The target is a DUF2141 domain-containing protein from Gallionellaceae, possibly a single domain of it.

Target sequence: MASILILLSQNCFADDSSGNLTIQVRGLLHERGQVIANLFREGDDVMQIEKAYLRTQGNISGNQTRLVFQNLKYGKYAVSVFHDGNGNGNLDHNLLSLPAEPLGFSNGFQLGLFSGLPSFEKLQFVFGPGADTIEITVK

Starting nanobody, numbered sequentially along the chain: QVQLVESGGGLVQAGGSLRLSCAASGFTSGLYILYWYRQAPGKEREWVAAILVANGETEYADSVKGRFTISRDNAKNTVYLQMNSLKPEDTAVYYCYVEASGKYWGQGTQVTVSA

This is the structural model for those sequences.
């Protein structure tokens, strides 16, 4: 009977390789402005935030916020987050004028003099069905 | 193209002060680390101080801690090294060095501390 071949082709129907990635952001000191999350793919330069693959933003409630990237293919990603305290939404902040605004990174990376600068390798995490939420602390 | 321009070097008596400047241009963000290095005659280049420009975090070599202060003026894209209580052993060419997507050296500025 050819039913097994139909069932095998039926297993190729579902595009279950995508889902929603939730970013839980903590460590916000005030509710002014918004939080911006930048998503990067393997091969992207995470230092060029204006060239992020996807970007989302949201308002703050209490000292935290939750951001979602919808319908994202499963795979390796990196995320950076910053608190835009003036609320202008401008991701092209003045060149070299990163304010003292809090920054956060995926994979537990904490930016410091001896950690080195962020890179995709340092920030990377695997997004999948059992790993669809990450927590980022801004500092 | 990234450009680093040091200035503020010169001749000073022991116990005196100088402020070095490193003007950094061509970067698209403040996600970089700026280091001061120095090289005395006949010696290898040695690290002096560093600043992570994004958050202002600083660190110093033990030989200069308490005497030198690194700071930033992001509006001018400039990092400073305030050098107080200078000693003859501080005599060197001082270089700014930036680590970002690439690695960049300035041309250096001479500091001479006379006894």
């Amino acid at each position: 009977m050819a039913s097994i071949l139909i069932l095998l082709s039926q297993n190729c129907f579902a595009d279950d390789s995508s889902g929603n990635l939730t970013i839980q952001v903590r460590g916000l000191l005030h509710e002014r402005g918004q939080v911006i999350a930048n998503l990067f793919r393997e091969g992207d330069d995470v230092m060029q935030i204006e060239k992020a693959y996807l970007r989302t933003q949201g308002n703050i409630s209490g000292n935290q916020t939750r951001l979602v990237f919808q319908n994202l293919k499963y795979g390796k990603y990196a995320v950076s987050v910053f608190h835009d305290g003036n609320g202008n939404g401008n991701l092209d902040h003045n060149l070299l004028s990163l304010p003292a605004e809090p920054l956060g990174f995926s994979n537990g990376f904490q930016l410091g003099l001896f950690s080195g600068l962020p890179s995709f390798e340092k920030l990377q995490f695997v997004f999948g069905p059992g790993a669809d939420t990450i927590e980022i602390t801004v500092k | 193209q990234v450009q680093l321009v040091e200035s503020g070097g010169g001749l000073v008596q022991a116990g005196g002060s100088l402020r070095l400047s490193c003007a950094a241009s061509g970067f698209t963000s403040g996600l970089y680390i700026l280091y001061w290095y120095r090289q005395a005659p006949g010696k290898e280049r040695e690290w002096v101080a560093a600043i992570l420009v994004a958050n202002g975090e600083t660190e110093y070599a033990d030989s200069v801690k308490g005497r030198f202060t690194i700071s930033r003026d992001n509006a001018k894209n400039t990092v400073y090294l305030q050098m107080n209580s200078l000693k003859p052993e501080d005599t060197a060419v001082y270089y700014c060095y930036v680590e970002a997507s690439g690695k960049y050296w300035g041309q250096g500025t001479q500091v001479t501390v006379s006894a």

All structures and binding outcomes here are computed, not measured.

## Step 1: Y32Q+I33T

Y32Q+I33T is predicted to underperform the starting design by a wide margin. In the binder's CDR1, Y32 grazes target L117 and I33 packs against target L113 and L117. The variant has no reliable pose, but polar replacements plausibly suit these leucines poorly.

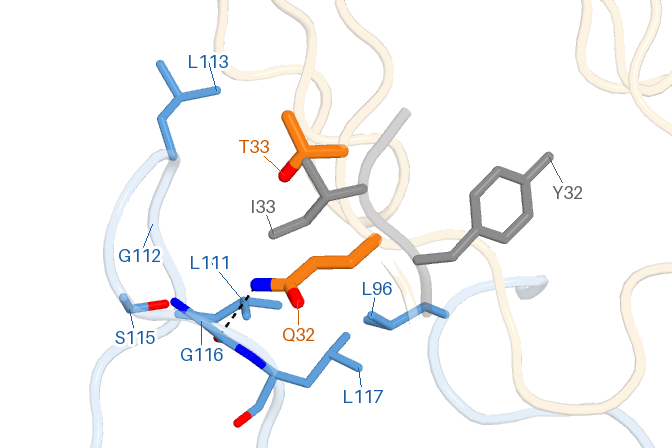
Y32Q+I33T near target L113 and L117, with old side chains gray, new ones orange and target residues blue. Here and below, any dashes link polar atoms that lie close in one sampled model; some don't hold up in repeat predictions, and the text doesn't count them.

## Step 2: F27Y+S101M

F27Y+S101M is a heavy loser for predicted binding. F27 in CDR1 lightly touches target L95, and S101 in CDR3 hydrogen-bonds to target D45. Methionine cannot replace that hydroxyl, though with no dependable pose the cause stays uncertain.

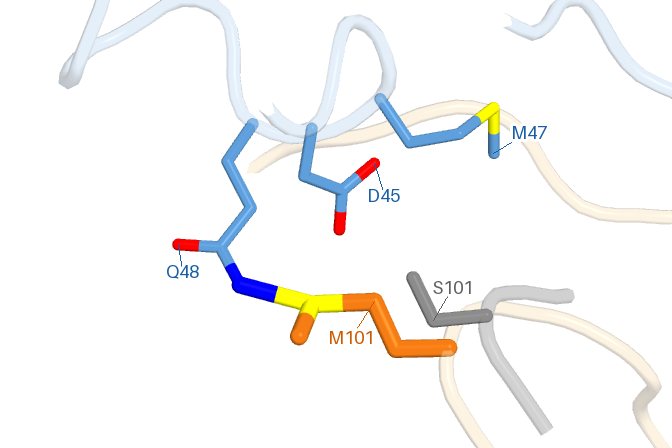
S101M near target D45, M47 and Q48.

## Step 3: L52W+E99M

If L52W+E99M is introduced, binding is predicted to weaken. L52 in CDR2 rests on target L111, G112 and L113, while E99 in CDR3 brushes target L117. The variant cannot be placed confidently; tryptophan may be too bulky for the leucine's site.

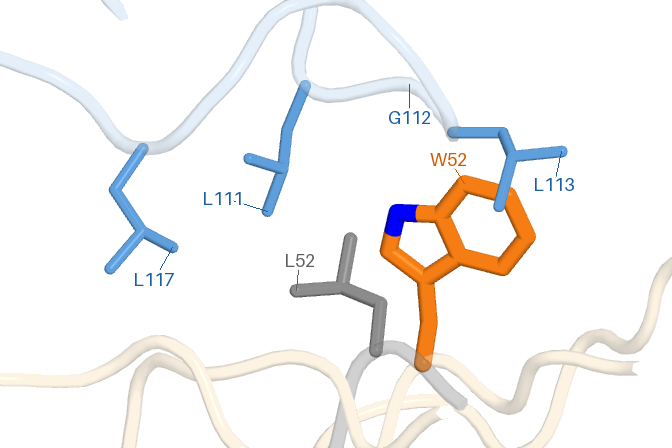
L52W near target L111, G112 and L113.

## Step 4: I33W+T58V

I33W+T58V is predicted to fall far below the starting design. Tryptophan replaces the isoleucine lying against target L113 and L117, while T58 in CDR2 only skims target L113. No trustworthy pose emerges. Together with step 1, this suggests that position 33 prefers a medium-sized hydrophobic residue.

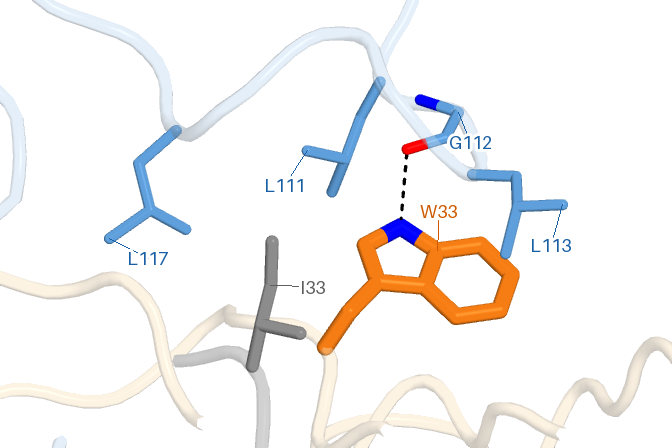
I33W near target L113 and L117.

## Step 5: T28L+E57W

T28L+E57W counts as a loss for predicted binding. T28 in CDR1 packs against target L95, and E57 in CDR2 against target G112 and L113. Both replacements are larger and more hydrophobic, but the pose becomes uncertain and the contacts offer no explanation.

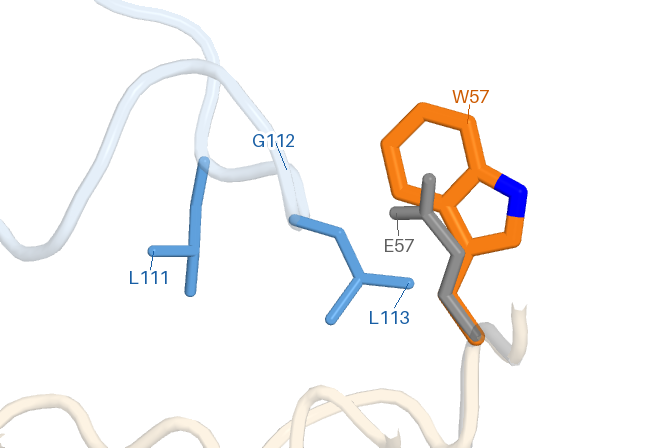
E57W near target G112 and L113, with the variant laid onto the earlier design's pose.

## Step 6: G30W+A54Y

With G30W+A54Y, binding is predicted to improve. G30 in CDR1 only grazes target L98, and A54 in CDR2 grazes target L98, P99 and L111. W30 now packs against target L91, H93 and L103, while Y54 lies on L103 and hydrogen-bonds to the target's E101 backbone. Binder L31 also gains target L117 and P118. The rings probably cover surface that the small residues left unused, and both are carried forward.

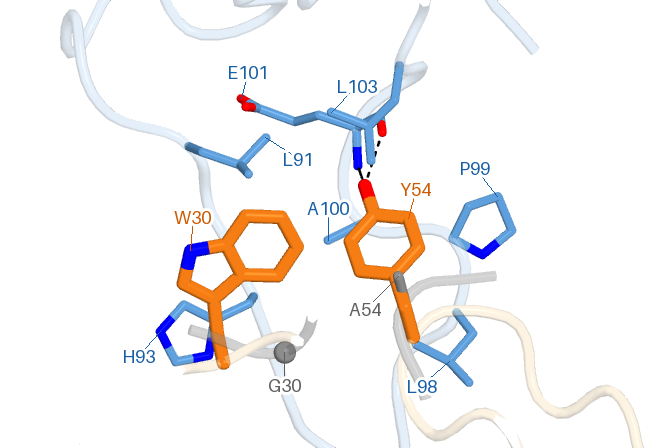
G30W+A54Y near target L91, H93, E101 and L103.

## Step 7: L52Q+S101R

L52Q+S101R is predicted to trail the best design so far badly. R101 trades serine's hydrogen bond for a salt bridge with target D45. Q52 keeps target L111 but loses G112 and L113, and binder E57 loses a hydrogen bond to the target's L113 backbone. The salt bridge apparently cannot offset the poorer fit along this hydrophobic loop.

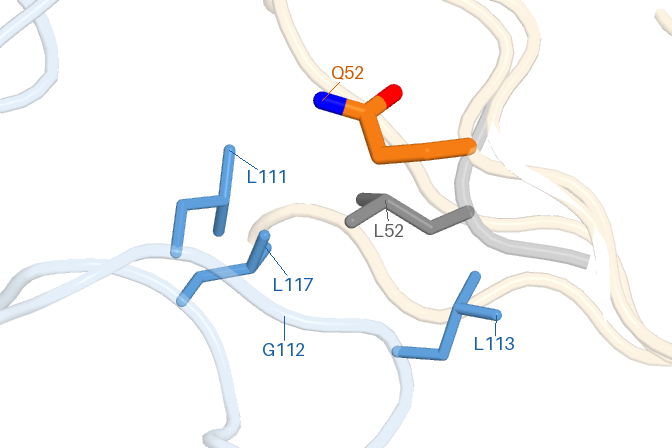
L52Q near target L111, G112 and L113.

## Step 8: Y54H+N55V

Y54H+N55V is neutral for predicted binding and is not retained. In CDR2, H54 stays on target L103 but loses the hydrogen bond to target E101. N55 has no stable contact, and V55 just reaches target L111. The changes may each be minor or may cancel.

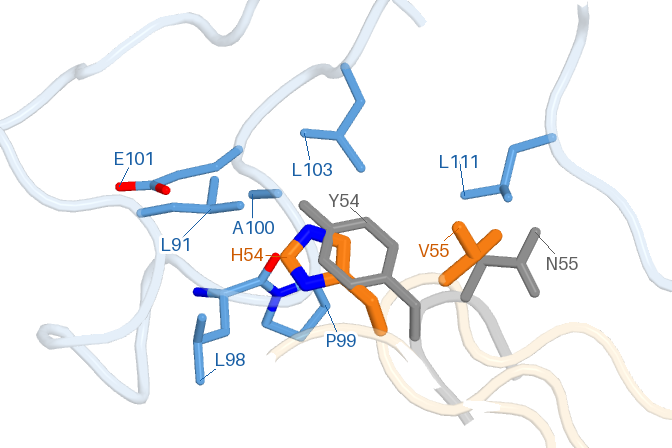
Y54H+N55V near target E101, L103 and L111.

## Step 9: A50G+N55F

If A50G+N55F is introduced, binding is expected to strengthen. F55 packs against target A100 and L103, giving a previously idle CDR2 position nonpolar contacts. G50, also in CDR2, largely gives up alanine's contact with target L113, and binder I33 and E57 lose their hold on that leucine. Binder Y35 now packs against it and hydrogen-bonds to its backbone, while framework W47 meets target F114. Either the new ring or this repacking could explain the gain. Both substitutions are kept.

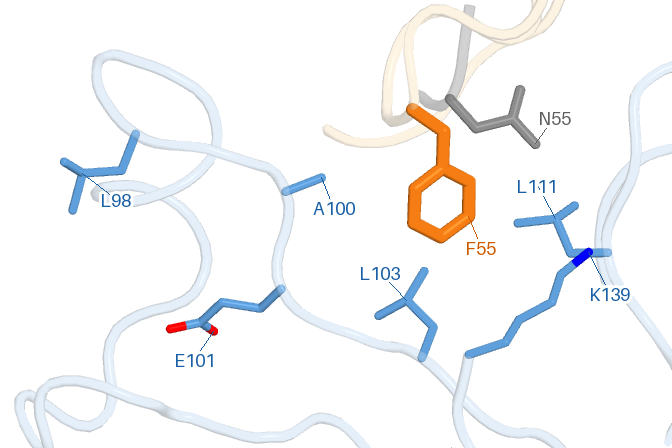
N55F near target A100 and L103.

## Step 10: W30G+E99R

W30G+E99R is predicted to perform far worse than the best design so far. By now W30 packs against target I49, L91, L95 and L103 and hydrogen-bonds to the target's M47 backbone; glycine merely brushes H93 and L95. R99 loosens glutamate's packing on target L117. The pose shifts, and binder L31 loses target L111, L117 and P118. W30 looks like an anchor, although E99R may share the blame.

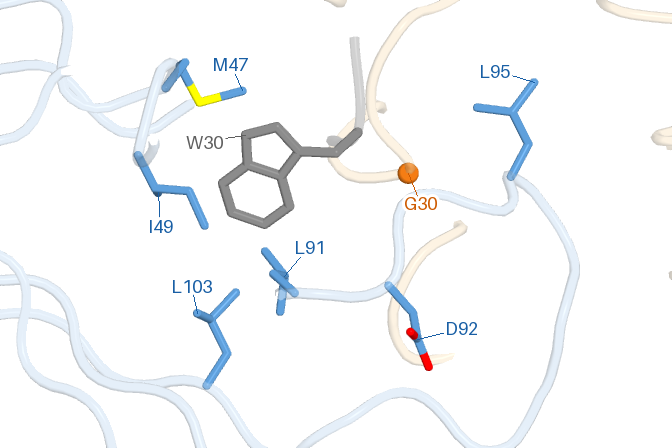
W30G near target M47, I49, L91, L95 and L103.

## Step 11: L31A+L52T

L31A+L52T is a loser for predicted binding. L31 in CDR1 packs against target M47, L111, L117 and P118, whereas alanine barely reaches M47 and L117. T52 keeps target G112 and exchanges L111 for L113. Shorter side chains probably leave this hydrophobic surface underfilled.

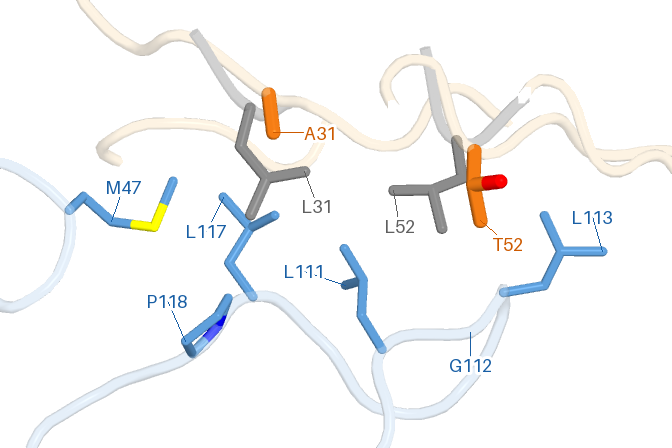
L31A+L52T near target M47, L111, L113, L117 and P118.

## Step 12: L31N+L52P

With L31N+L52P, binding is predicted to weaken sharply. The same binder leucines are replaced, and no credible pose results. Asparagine would bring a polar amide to target M47, L111 and L117, and proline may distort CDR2 beside target L111 and G112.

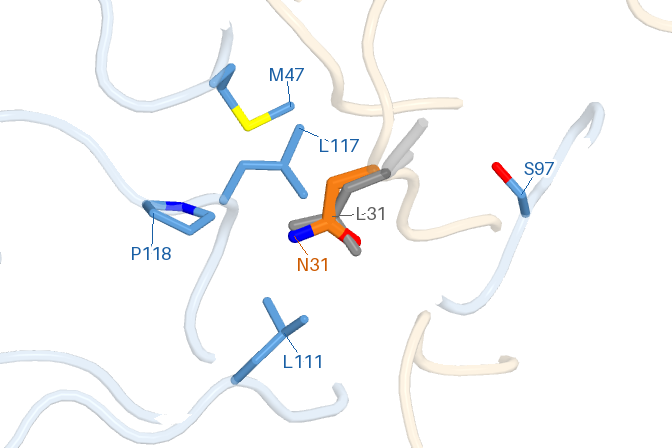
L31N near target M47, L111, L117 and P118.

## Step 13: L52V+Y54H

L52V+Y54H is predicted to underperform the best design so far. V52 keeps target L111 and G112 and adds L113. H54 retains the hydrogen bond to target E101 but loses L91, while binder F55 loses target A100 and binder E59 loses target F114. Contacts are gained elsewhere too, so the reason is unclear. Y54H was part of a neutral pair in step 8, which tentatively implicates valine.

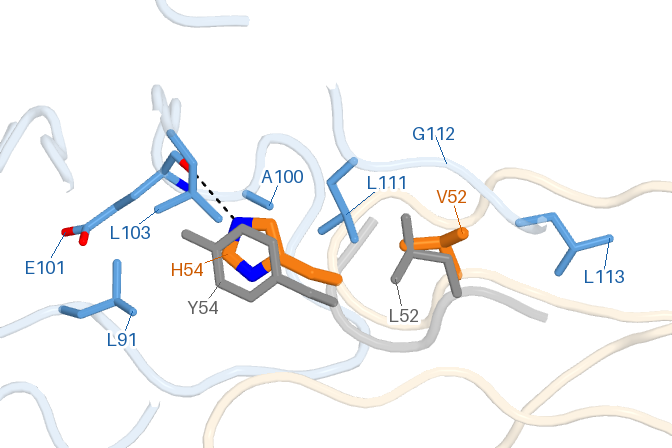
L52V+Y54H near target L91, E101, L103, L111 and L113.

## Step 14: Y35F+V53N

Y35F+V53N is a winner for predicted binding. F35 in CDR1 gives up the hydrogen bond to target L113 but packs against both L113 and F114. N53 in CDR2 grazes target L95, where valine has no steady contact. Binder I33 regains target L113, and binder F55 adds target L111 and K139. Better nonpolar packing may outweigh the lost bond, though neither substitution is tested alone. Both are carried forward.

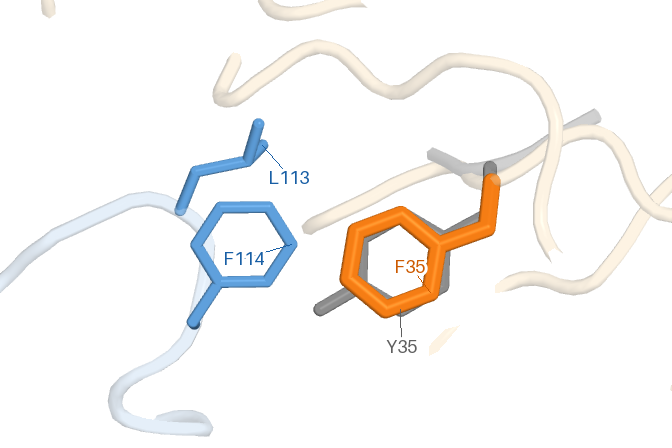
Y35F near target L113 and F114.

## Step 15: Y54E+F55H

If Y54E+F55H is introduced, predicted binding drops steeply. Y54 packs against target A100, E101 and L103 and hydrogen-bonds to the E101 backbone, while F55 covers target L103, L111 and K139. Neither replacement holds a stable contact. More polar residues probably suit this largely nonpolar patch poorly, and E54 may also be repelled by target E101.

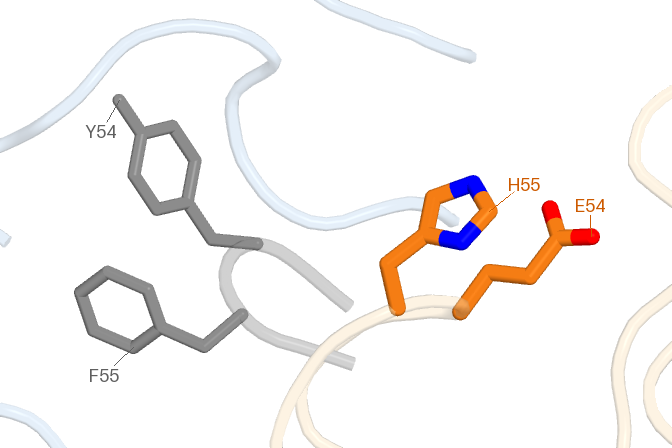
Y54E+F55H, with the old binder laid onto the new pose and no target residue close enough to be drawn.

## What the predictions favor

The best design overall comes from step 14 and carries G30W+Y35F+A50G+V53N+A54Y+N55F. Its interface is modelled confidently, and its predicted binding is far better than the starting design's.

Final sequence: QVQLVESGGGLVQAGGSLRLSCAASGFTSWLYILFWYRQAPGKEREWVAGILNYFGETEYADSVKGRFTISRDNAKNTVYLQMNSLKPEDTAVYYCYVEASGKYWGQGTQVTVSA

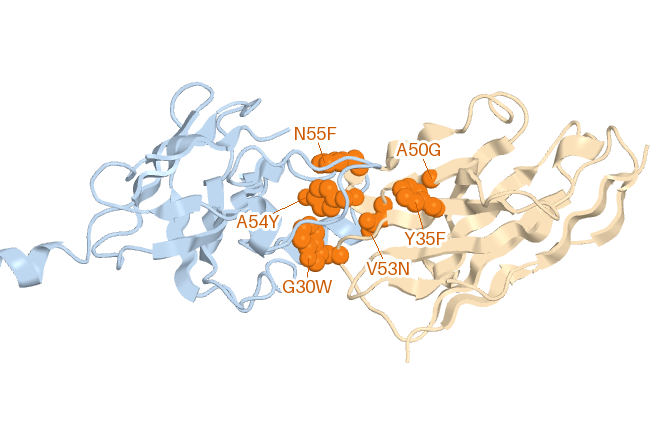
The final complex, with the target pale blue, the binder pale orange and side chains that differ from the start as orange spheres.

The predictions favor hydrophobic coverage by CDR1 and CDR2. Large aromatics suit binder positions 30, 54 and 55, which surround target L103. W30 also reaches target I49 and L91, and W30 and Y54 hydrogen-bond to the target backbone at M47 and E101, respectively.

The target loop from L111 to P118 appears to want medium-sized aliphatic residues at binder positions 31, 33 and 52, with binder F35 and W47 against target F114. Binder E57, E59 and E99 also pack along this loop, and E99 hydrogen-bonds to the target's L117 backbone.

Because substitutions come in pairs, individual preferences remain inferences. The predictions argue against shrinking W30 or L31, replacing L52, making position 33 polar or bulky, making positions 54 and 55 polar together, and giving up hydrophobic packing for a salt bridge to target D45.